Minibinder mutants against a SlyX homolog

The target was the protein SlyX homolog from Rhodospirillales, or possibly one domain of it. Its binding site was a long helical surface of mixed nonpolar, polar and charged residues.

Target sequence: MPSALESRLIDLESRLTHQEAMVDDLSDVIAAQDRTIARLVVQIRHLAGALRDVELGSIGSPADDKPPPHY

Starting 93-residue minibinder: SSPRERVREAVREIISTAQDSASHYERLRRRLARRSADVDDDDANAAIIVLAREEIAINIIIIGLAEYLGDDGVVRRARRERREAERVVAALR

The predicted pose of the binder on its target:
């Protein structure tokens, strides 16, 4: 039968292995988030372009001109 | 395609990306829950709460975009998934 110290060491090694697996899972989440953010940046640029095209379709309206800012 | 149809297409693409991300968080959250089912693992529970909160936020965004499109099926699914993630947070807090 293992000693009390050997049992504690086995328990600590098991807990360390569990924590390492969780760190790996969270690292995978971070990597997936980075890819998602990169896709969203492209998609938001496409949306912004499409919105600008909608606004340009109304070019020729005097209401589109902006006055200069007041101080 | 018209400029307005291009806007709707861009919004659909964003919804698709957001749905993929929420699904990934749900799968990881469920995997963490299975691995810690027999133990009181505060670190795992904290990670599960963070993932569930991200799912909630993502589904709120999906609901707003899907309402803009008038896509009732996506709205209903995102509301259901939001509520499920909210229950997870409540159970572990």
């Amino acid at each position: 039968m293992p000693s009390a110290l050997e049992s504690r060491l086995i328990d600590l090694e098991s807990r360390l292995t569990h924590q390492e697996a969780m760190v790996d899972d969270l690292s995978d989440v971070i990597a997936a988030q980075d890819r998602t953010i990169a896709r969203l940046v492209v998609q938001i640029r496409h949306l912004a372009g499409a919105l600008r095209d909608v606004e340009l379709g109304s070019i020729g309206s005097p209401a589109d001109d902006k006055p200069p800012p007041h101080y | 395609s018209s400029p307005r149809e291009r806007v709707r297409e861009a919004v659909r693409e964003i919804i698709s990306t957001a749905q993929d991300s929420a699904s990934h968080y749900e799968r990881l959250r469920r995997r963490l829950a299975r691995r810690s089912a027999d133990v009181d693992d505060d670190d795992a529970n904290a990670a599960i709460i963070v993932l569930a909160r991200e799912e909630i936020a993502i589904n709120i965004i999906i609901i707003g975009l899907a309402e803009y499109l008038g896509d009732d099926g996506v709205v209903r699914r995102a509301r259901r998934e939001r509520r499920e993630a909210e229950r997870v947070v409540a159970a572990l807090r």

All structures here were predicted, and the binding outcomes were computed from them rather than measured.

The site ran from target His18 to Val54, with the binder's first helix lying along it. At one end, binder Val7, Ala10, Val11 and Ile14 gathered around target Leu47. In the middle, binder Thr17 met target Arg39, Leu40 and Gln43. Toward the other end, binder Arg31 and Arg35 formed salt bridges with target Asp25, and the second helix added contacts nearby. Every swap below was made in the binder, on the best design so far.

1. With Pro3 to Ser and Arg35 to His, the binder ended up with worse predicted binding than the start. At opposite ends of the first helix, Pro3 had rested against target Asp53 and Val54, and Arg35 had paired with target Asp25. The mutant could not be placed reliably, so its contacts were unknown. Serine offers less nonpolar surface than proline, and histidine is shorter than arginine and mostly neutral, so either swap could have loosened its end.

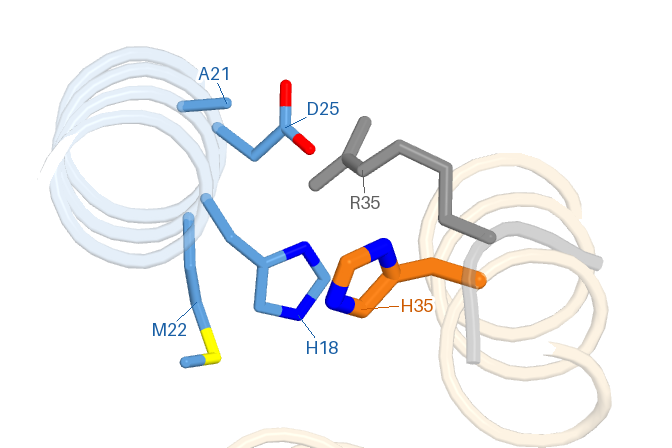
Binder Arg35 to His, overlaid on the earlier pose, with the old side chain gray, the new one orange, and target His18, Ala21, Met22 and Asp25 blue. Throughout, dashed lines are the polar contacts of just the one model drawn; only those that persist from model to model count as bonds in the text.

2. The mutant with Thr17 to Phe and Tyr25 to His was predicted to bind far worse. Thr17 had packed against target Arg39 and Leu40 and hydrogen-bonded to target Gln43. Tyr25, two turns along, had touched target Val29 and hydrogen-bonded to target Gln33. No trustworthy complex emerged. Phenylalanine adds bulk and lacks a hydroxyl, while histidine has less reach than tyrosine, so both hydrogen bonds may have been at risk.

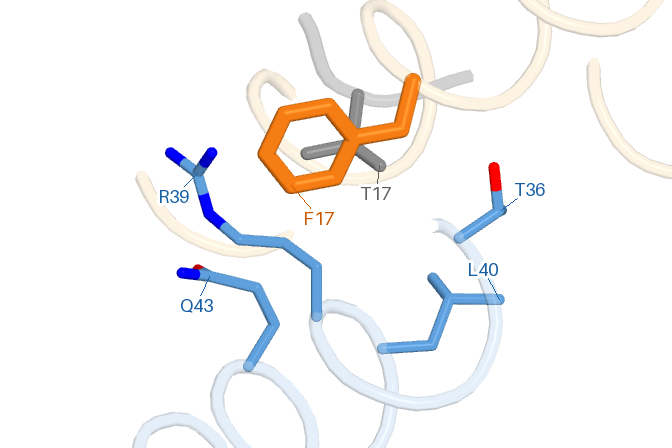
Binder Thr17 to Phe beside target Thr36, Arg39, Leu40 and Gln43.

3. As long as it carried Thr17 to Ser and Leu32 to Arg, the binder was expected to underperform the start. Its position on the target was uncertain. Serine kept a hydroxyl but lacked the methyl group that probably helped Thr17 fit against target Arg39 and Leu40. Leu32, late in the first helix, had only grazed target Met22 and Asp25. Arginine might have paired with that aspartate, but no net benefit appeared.

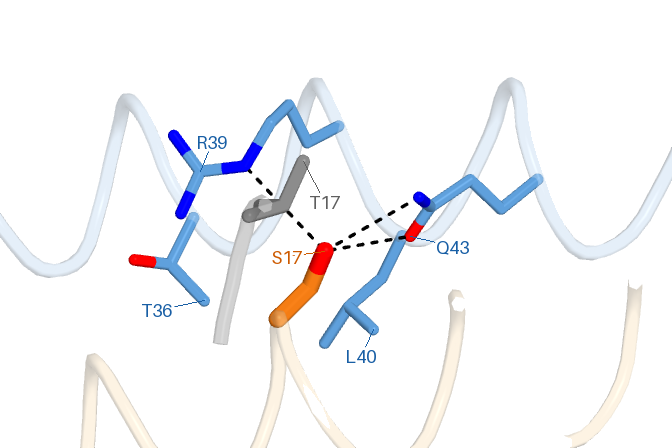
Binder Thr17 to Ser with target Thr36, Arg39, Leu40 and Gln43.

4. The Glu13 to Tyr and Leu32 to His mutant bound the target far worse in the prediction. Glu13, in the first helix, had made a backbone hydrogen bond to target Gln43, and Leu32 had lain at the edge of target Met22 and Asp25. A backbone bond need not depend on the side chain, and the mutant gave no dependable pose, so the contacts did not explain so large a drop.

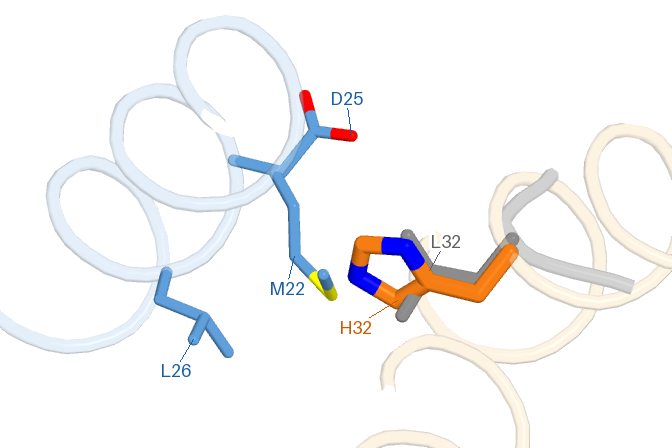
Binder Leu32 to His, overlaid on the earlier pose, near target Met22, Asp25 and Leu26.

5. In this binder, Thr17 to Trp with Leu32 to Asn sharply reduced predicted binding. The model settled on no clear arrangement. Tryptophan may have been too large for threonine's place against target Arg39, Leu40 and Gln43, and asparagine removed nonpolar surface near target Met22. Their effects could not be separated.

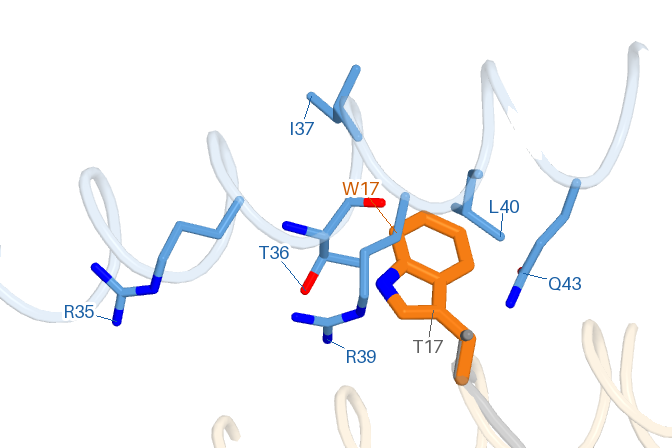
Binder Thr17 to Trp, overlaid on the earlier pose, among target residues including Thr36, Arg39, Leu40 and Gln43.

6. As for Val7 to Glu with Arg35 to His, modelled binding ended up far worse, and the start remained the best design so far. Val7 had nestled among target Leu47, Ala50 and Leu51. Although the new contacts could not be established, burying a carboxylate in that nonpolar patch would probably be costly. The second swap again removed an arginine that had paired with target Asp25.

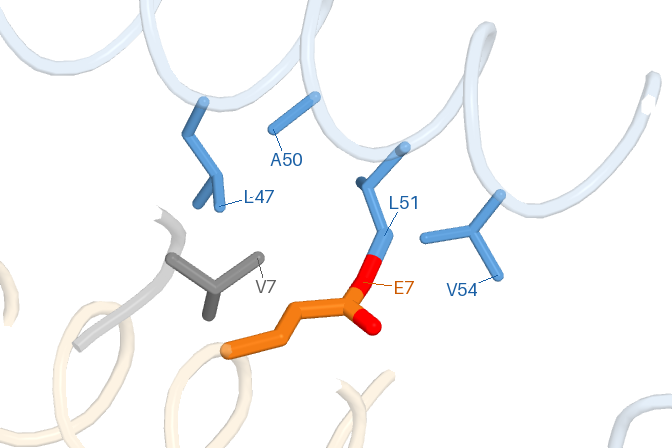
Binder Val7 to Glu beside target Leu47, Ala50, Leu51 and Val54.

7. The mutant with Ala18 to Leu and Leu32 to Trp was predicted to bind better. Ala18, midway along the first helix, had made no consistent contact, whereas leucine reached target Leu40. Where Leu32 had only brushed the surface, tryptophan lay against target Asp25 and Leu26 and hydrogen-bonded to the aspartate. Binder Ala44 also gained contact with target Met22. Both larger side chains plausibly filled unused space, and both were carried forward.

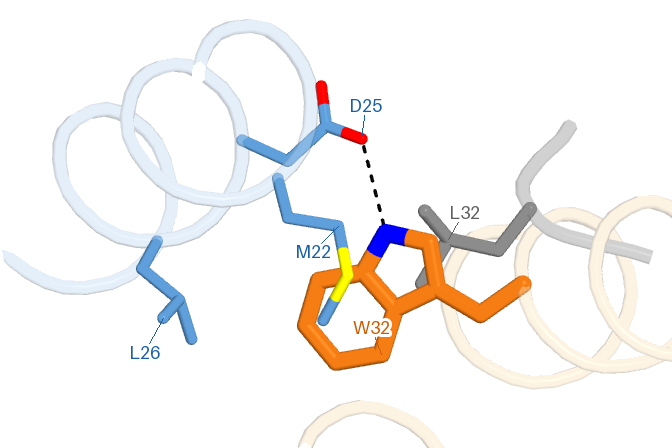
Binder Leu32 to Trp with target Met22, Asp25 and Leu26.

8. With Tyr25 to Ile and Leu28 to Thr included, the binder was expected to outbind the best design so far, mutant 7. Ile25 lost tyrosine's hydrogen bond to target Gln33 and scarcely reached that residue. Thr28, a turn further along the first helix, kept leucine's contacts with target Asp25 and Val29. Meanwhile binder His24 came against target Val29, and binder Trp32 against target Met22. The smaller side chains may have let their neighbours settle closer. Both swaps were kept.

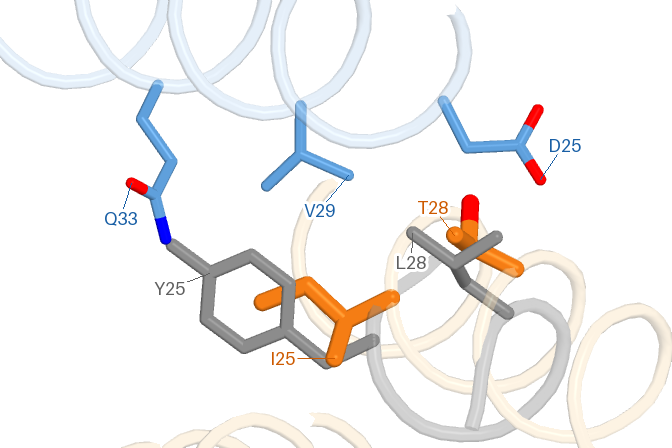
Binder Tyr25 to Ile and Leu28 to Thr near target Asp25, Val29 and Gln33.

9. The Thr17 to Gln and Leu18 to Tyr mutant bound far worse than mutant 8 in the model. Gln17 still lay against target Arg39 and Leu40, but hydrogen-bonded to target Arg39 instead of Gln43. Tyr18 stayed on target Leu40. Binder Glu13 traded its backbone bond to target Gln43 for simple packing, binder Ile14 left target Leu47 and met Leu40, and binder Thr28 lost target Asp25. The larger pair seemed to have disturbed how the helix sat.

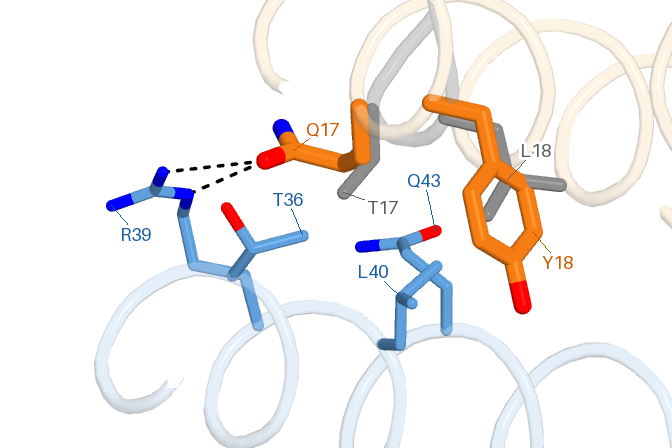
Binder Thr17 to Gln and Leu18 to Tyr with target Thr36, Arg39, Leu40 and Gln43.

10. In this binder, Arg6 to Ala with Ser21 to Arg greatly reduced computed binding. Arg6, early in the first helix, had formed a salt bridge with target Asp53, whereas alanine merely skimmed target Ala50. Ser21 had hardly met target Thr36, while arginine packed against target Gln33 and Thr36 and hydrogen-bonded to the backbone of target Val29. The lost salt bridge, or the cost of confining a long charged side chain, may have outweighed those added contacts.

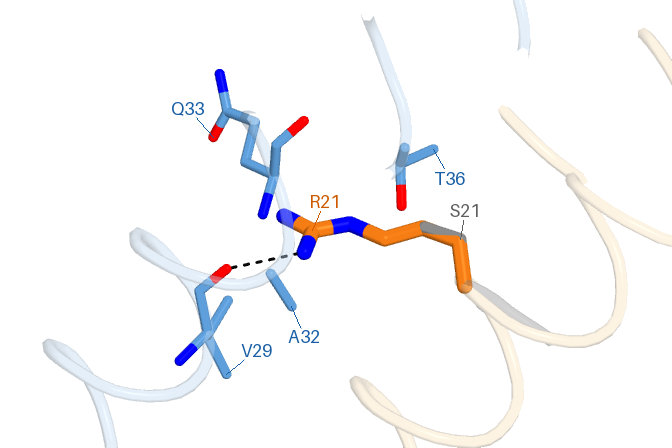
Binder Ser21 to Arg beside target Val29, Ala32, Gln33 and Thr36.

11. As for Val7 to Thr with Trp32 to Pro, predicted binding ended up far worse. No reliable bound structure was obtained. Threonine has roughly valine's shape but introduced a hydroxyl where Val7 had faced target Leu47, Ala50 and Leu51. Proline removed the ring that had covered target Met22, Asp25 and Leu26 and bonded to the aspartate. Lacking a backbone NH, it may also have distorted the helix.

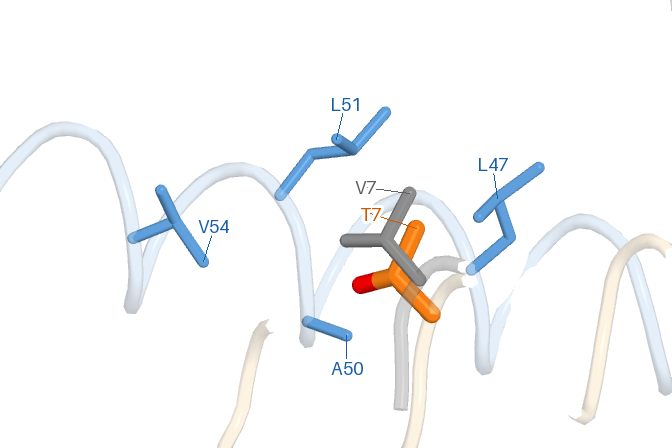
Binder Val7 to Thr with target Leu47, Ala50, Leu51 and Val54.

12. The mutant with Leu18 to Val and Leu51 to Pro was predicted to bind worse. Valine still reached target Leu40. Binder Leu51, in the second helix, had lightly touched target Val29, and proline made no lasting contact. Elsewhere, binder Val11, Thr28 and Trp32 lost their packing with target Leu47, Asp25 and Met22, respectively, though binder Glu13 gained packing with target Gln43. Such scattered changes suggested a shift of the whole binder, perhaps from proline straining its helix.

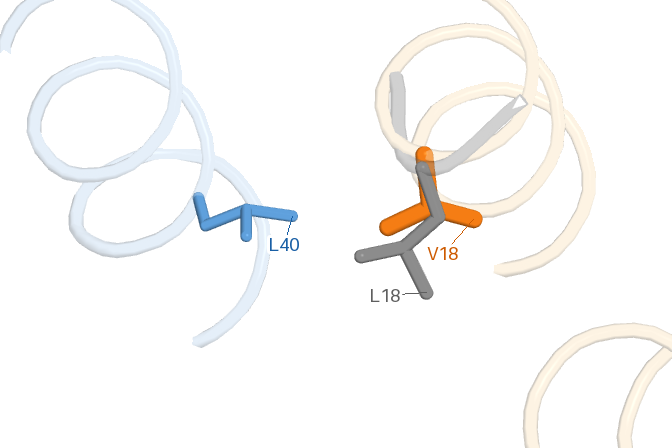
Binder Leu18 to Val next to target Leu40.

13. As long as Thr17 to Ser and Glu54 to Gly were present, the binder was expected to underperform mutant 8. Ser17 kept the hydrogen bond to target Gln43 but lost the packing against target Arg39 and Leu40, suggesting that a hydroxyl alone was not enough. Binder Glu54 had just reached target Gln33, and glycine made no steady contact. Its flexibility could also have weakened the second helix.

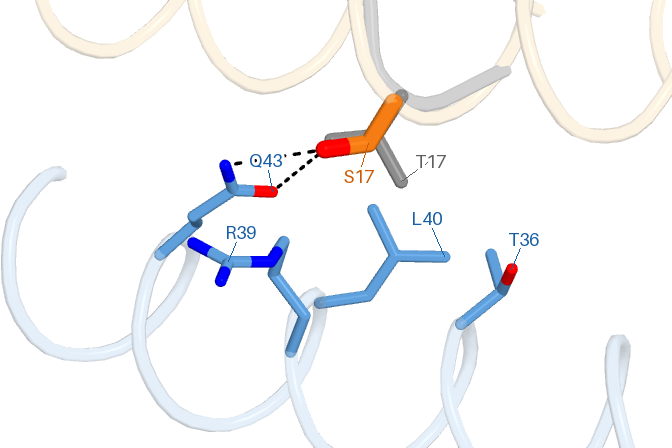
Binder Thr17 to Ser near target Thr36, Arg39, Leu40 and Gln43.

14. The His24 to Phe and Arg31 to Asn mutant bound about as well as mutant 8 in the prediction. His24 had touched target Val29, and phenylalanine spread across target Asp28, Val29 and Ala32. Asn31 gave up the salt bridge to target Asp25, which also lost contact with binder Thr28. The gain and losses may have cancelled, or none may have mattered much. Neither swap was kept.

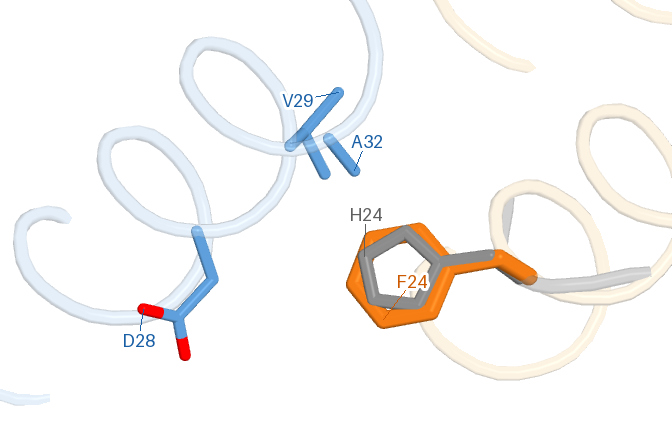
Binder His24 to Phe beside target Asp28, Val29 and Ala32.

15. In this binder, Arg31 to His with Trp32 to Ile boosted predicted binding. His31 only grazed target Asp25, losing the salt bridge. Ile32 stayed against target Met22 and Asp25, without tryptophan's hydrogen bond or its contact with target Leu26. However, binder Ala47 now met target Leu26, binder Asp43 hydrogen-bonded to target Gln19, and binder Arg35 rested on target Ala21. Less bulk on the first helix may have let the second approach. Both swaps were carried forward.

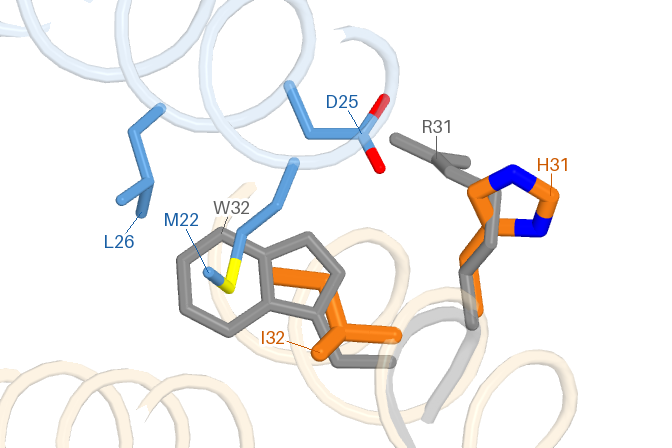
Binder Arg31 to His and Trp32 to Ile with target Met22, Asp25 and Leu26.

16. With Val7 to Tyr and Thr17 to Leu, modelled binding ended up far worse than for mutant 15. Val7 had contacted target Ala50 and Leu51, whereas tyrosine met target Leu47 and Ala50. Leu17 kept the packing against target Arg39 and Leu40 but could not hydrogen-bond to target Gln43, which also lost its backbone bond with binder Glu13. Binder Arg4 left target Val54, and binder Leu18 left target Leu40. New packing by binder Glu13 and Ile14 apparently could not offset the missing bonds or added bulk.

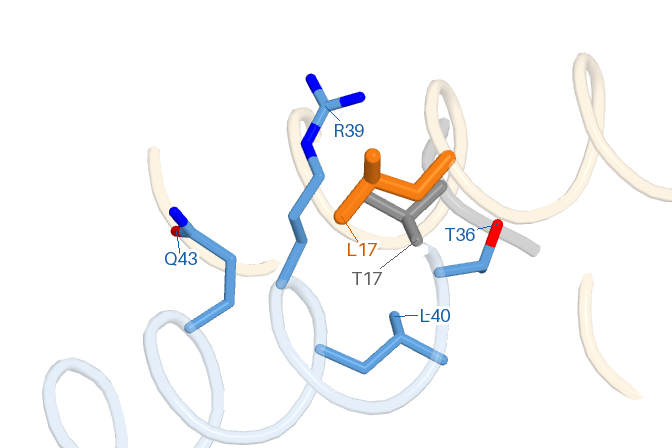
Binder Thr17 to Leu beside target Thr36, Arg39, Leu40 and Gln43.

Mutant 15 was the best design overall, with a confidently modelled interface and far better predicted binding than the start. Its net swaps were Ala18 to Leu, Tyr25 to Ile, Leu28 to Thr, Arg31 to His and Leu32 to Ile.

Final sequence: SSPRERVREAVREIISTLQDSASHIERTRRHIARRSADVDDDDANAAIIVLAREEIAINIIIIGLAEYLGDDGVVRRARRERREAERVVAALR

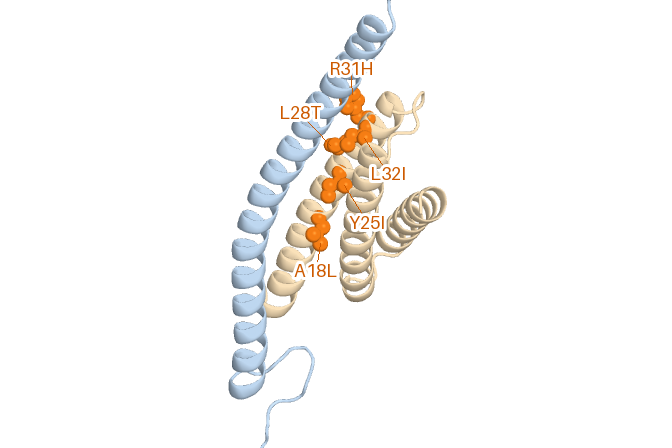
The whole final complex, with the target pale blue, the binder pale orange, and side chains that differ from the start as orange spheres.

Because the swaps came in pairs, the preferences of single positions remained inferences. At one end, the predictions favored nonpolar side chains at binder positions 7, 10, 11 and 14, covering target Ile44, Leu47, Ala50 and Leu51, with binder Arg6 paired to target Asp53. In the middle they favored binder Thr17, which combined small size, packing and a hydrogen bond to target Gln43. Every mutant that replaced it fared worse. Beside it, binder Leu18 supplied the reach to meet target Leu40.

Toward the other end, the predictions favored moderately sized side chains, with binder Thr28 and Ile32 covering target Met22, Asp25 and Val29, and binder Ala47 and Leu51 bringing the second helix onto target Leu26. Binder Arg35 held its salt bridge to target Asp25, while the one from position 31 was dispensable. Polar binder residues served the target's glutamines, Ser21 and Glu54 bonding to target Gln33 and Asp43 to target Gln19. The predictions went against mutants with polar, charged or bulky residues at binder position 7, proline or glycine within the helices, or no arginine at position 6 or 35.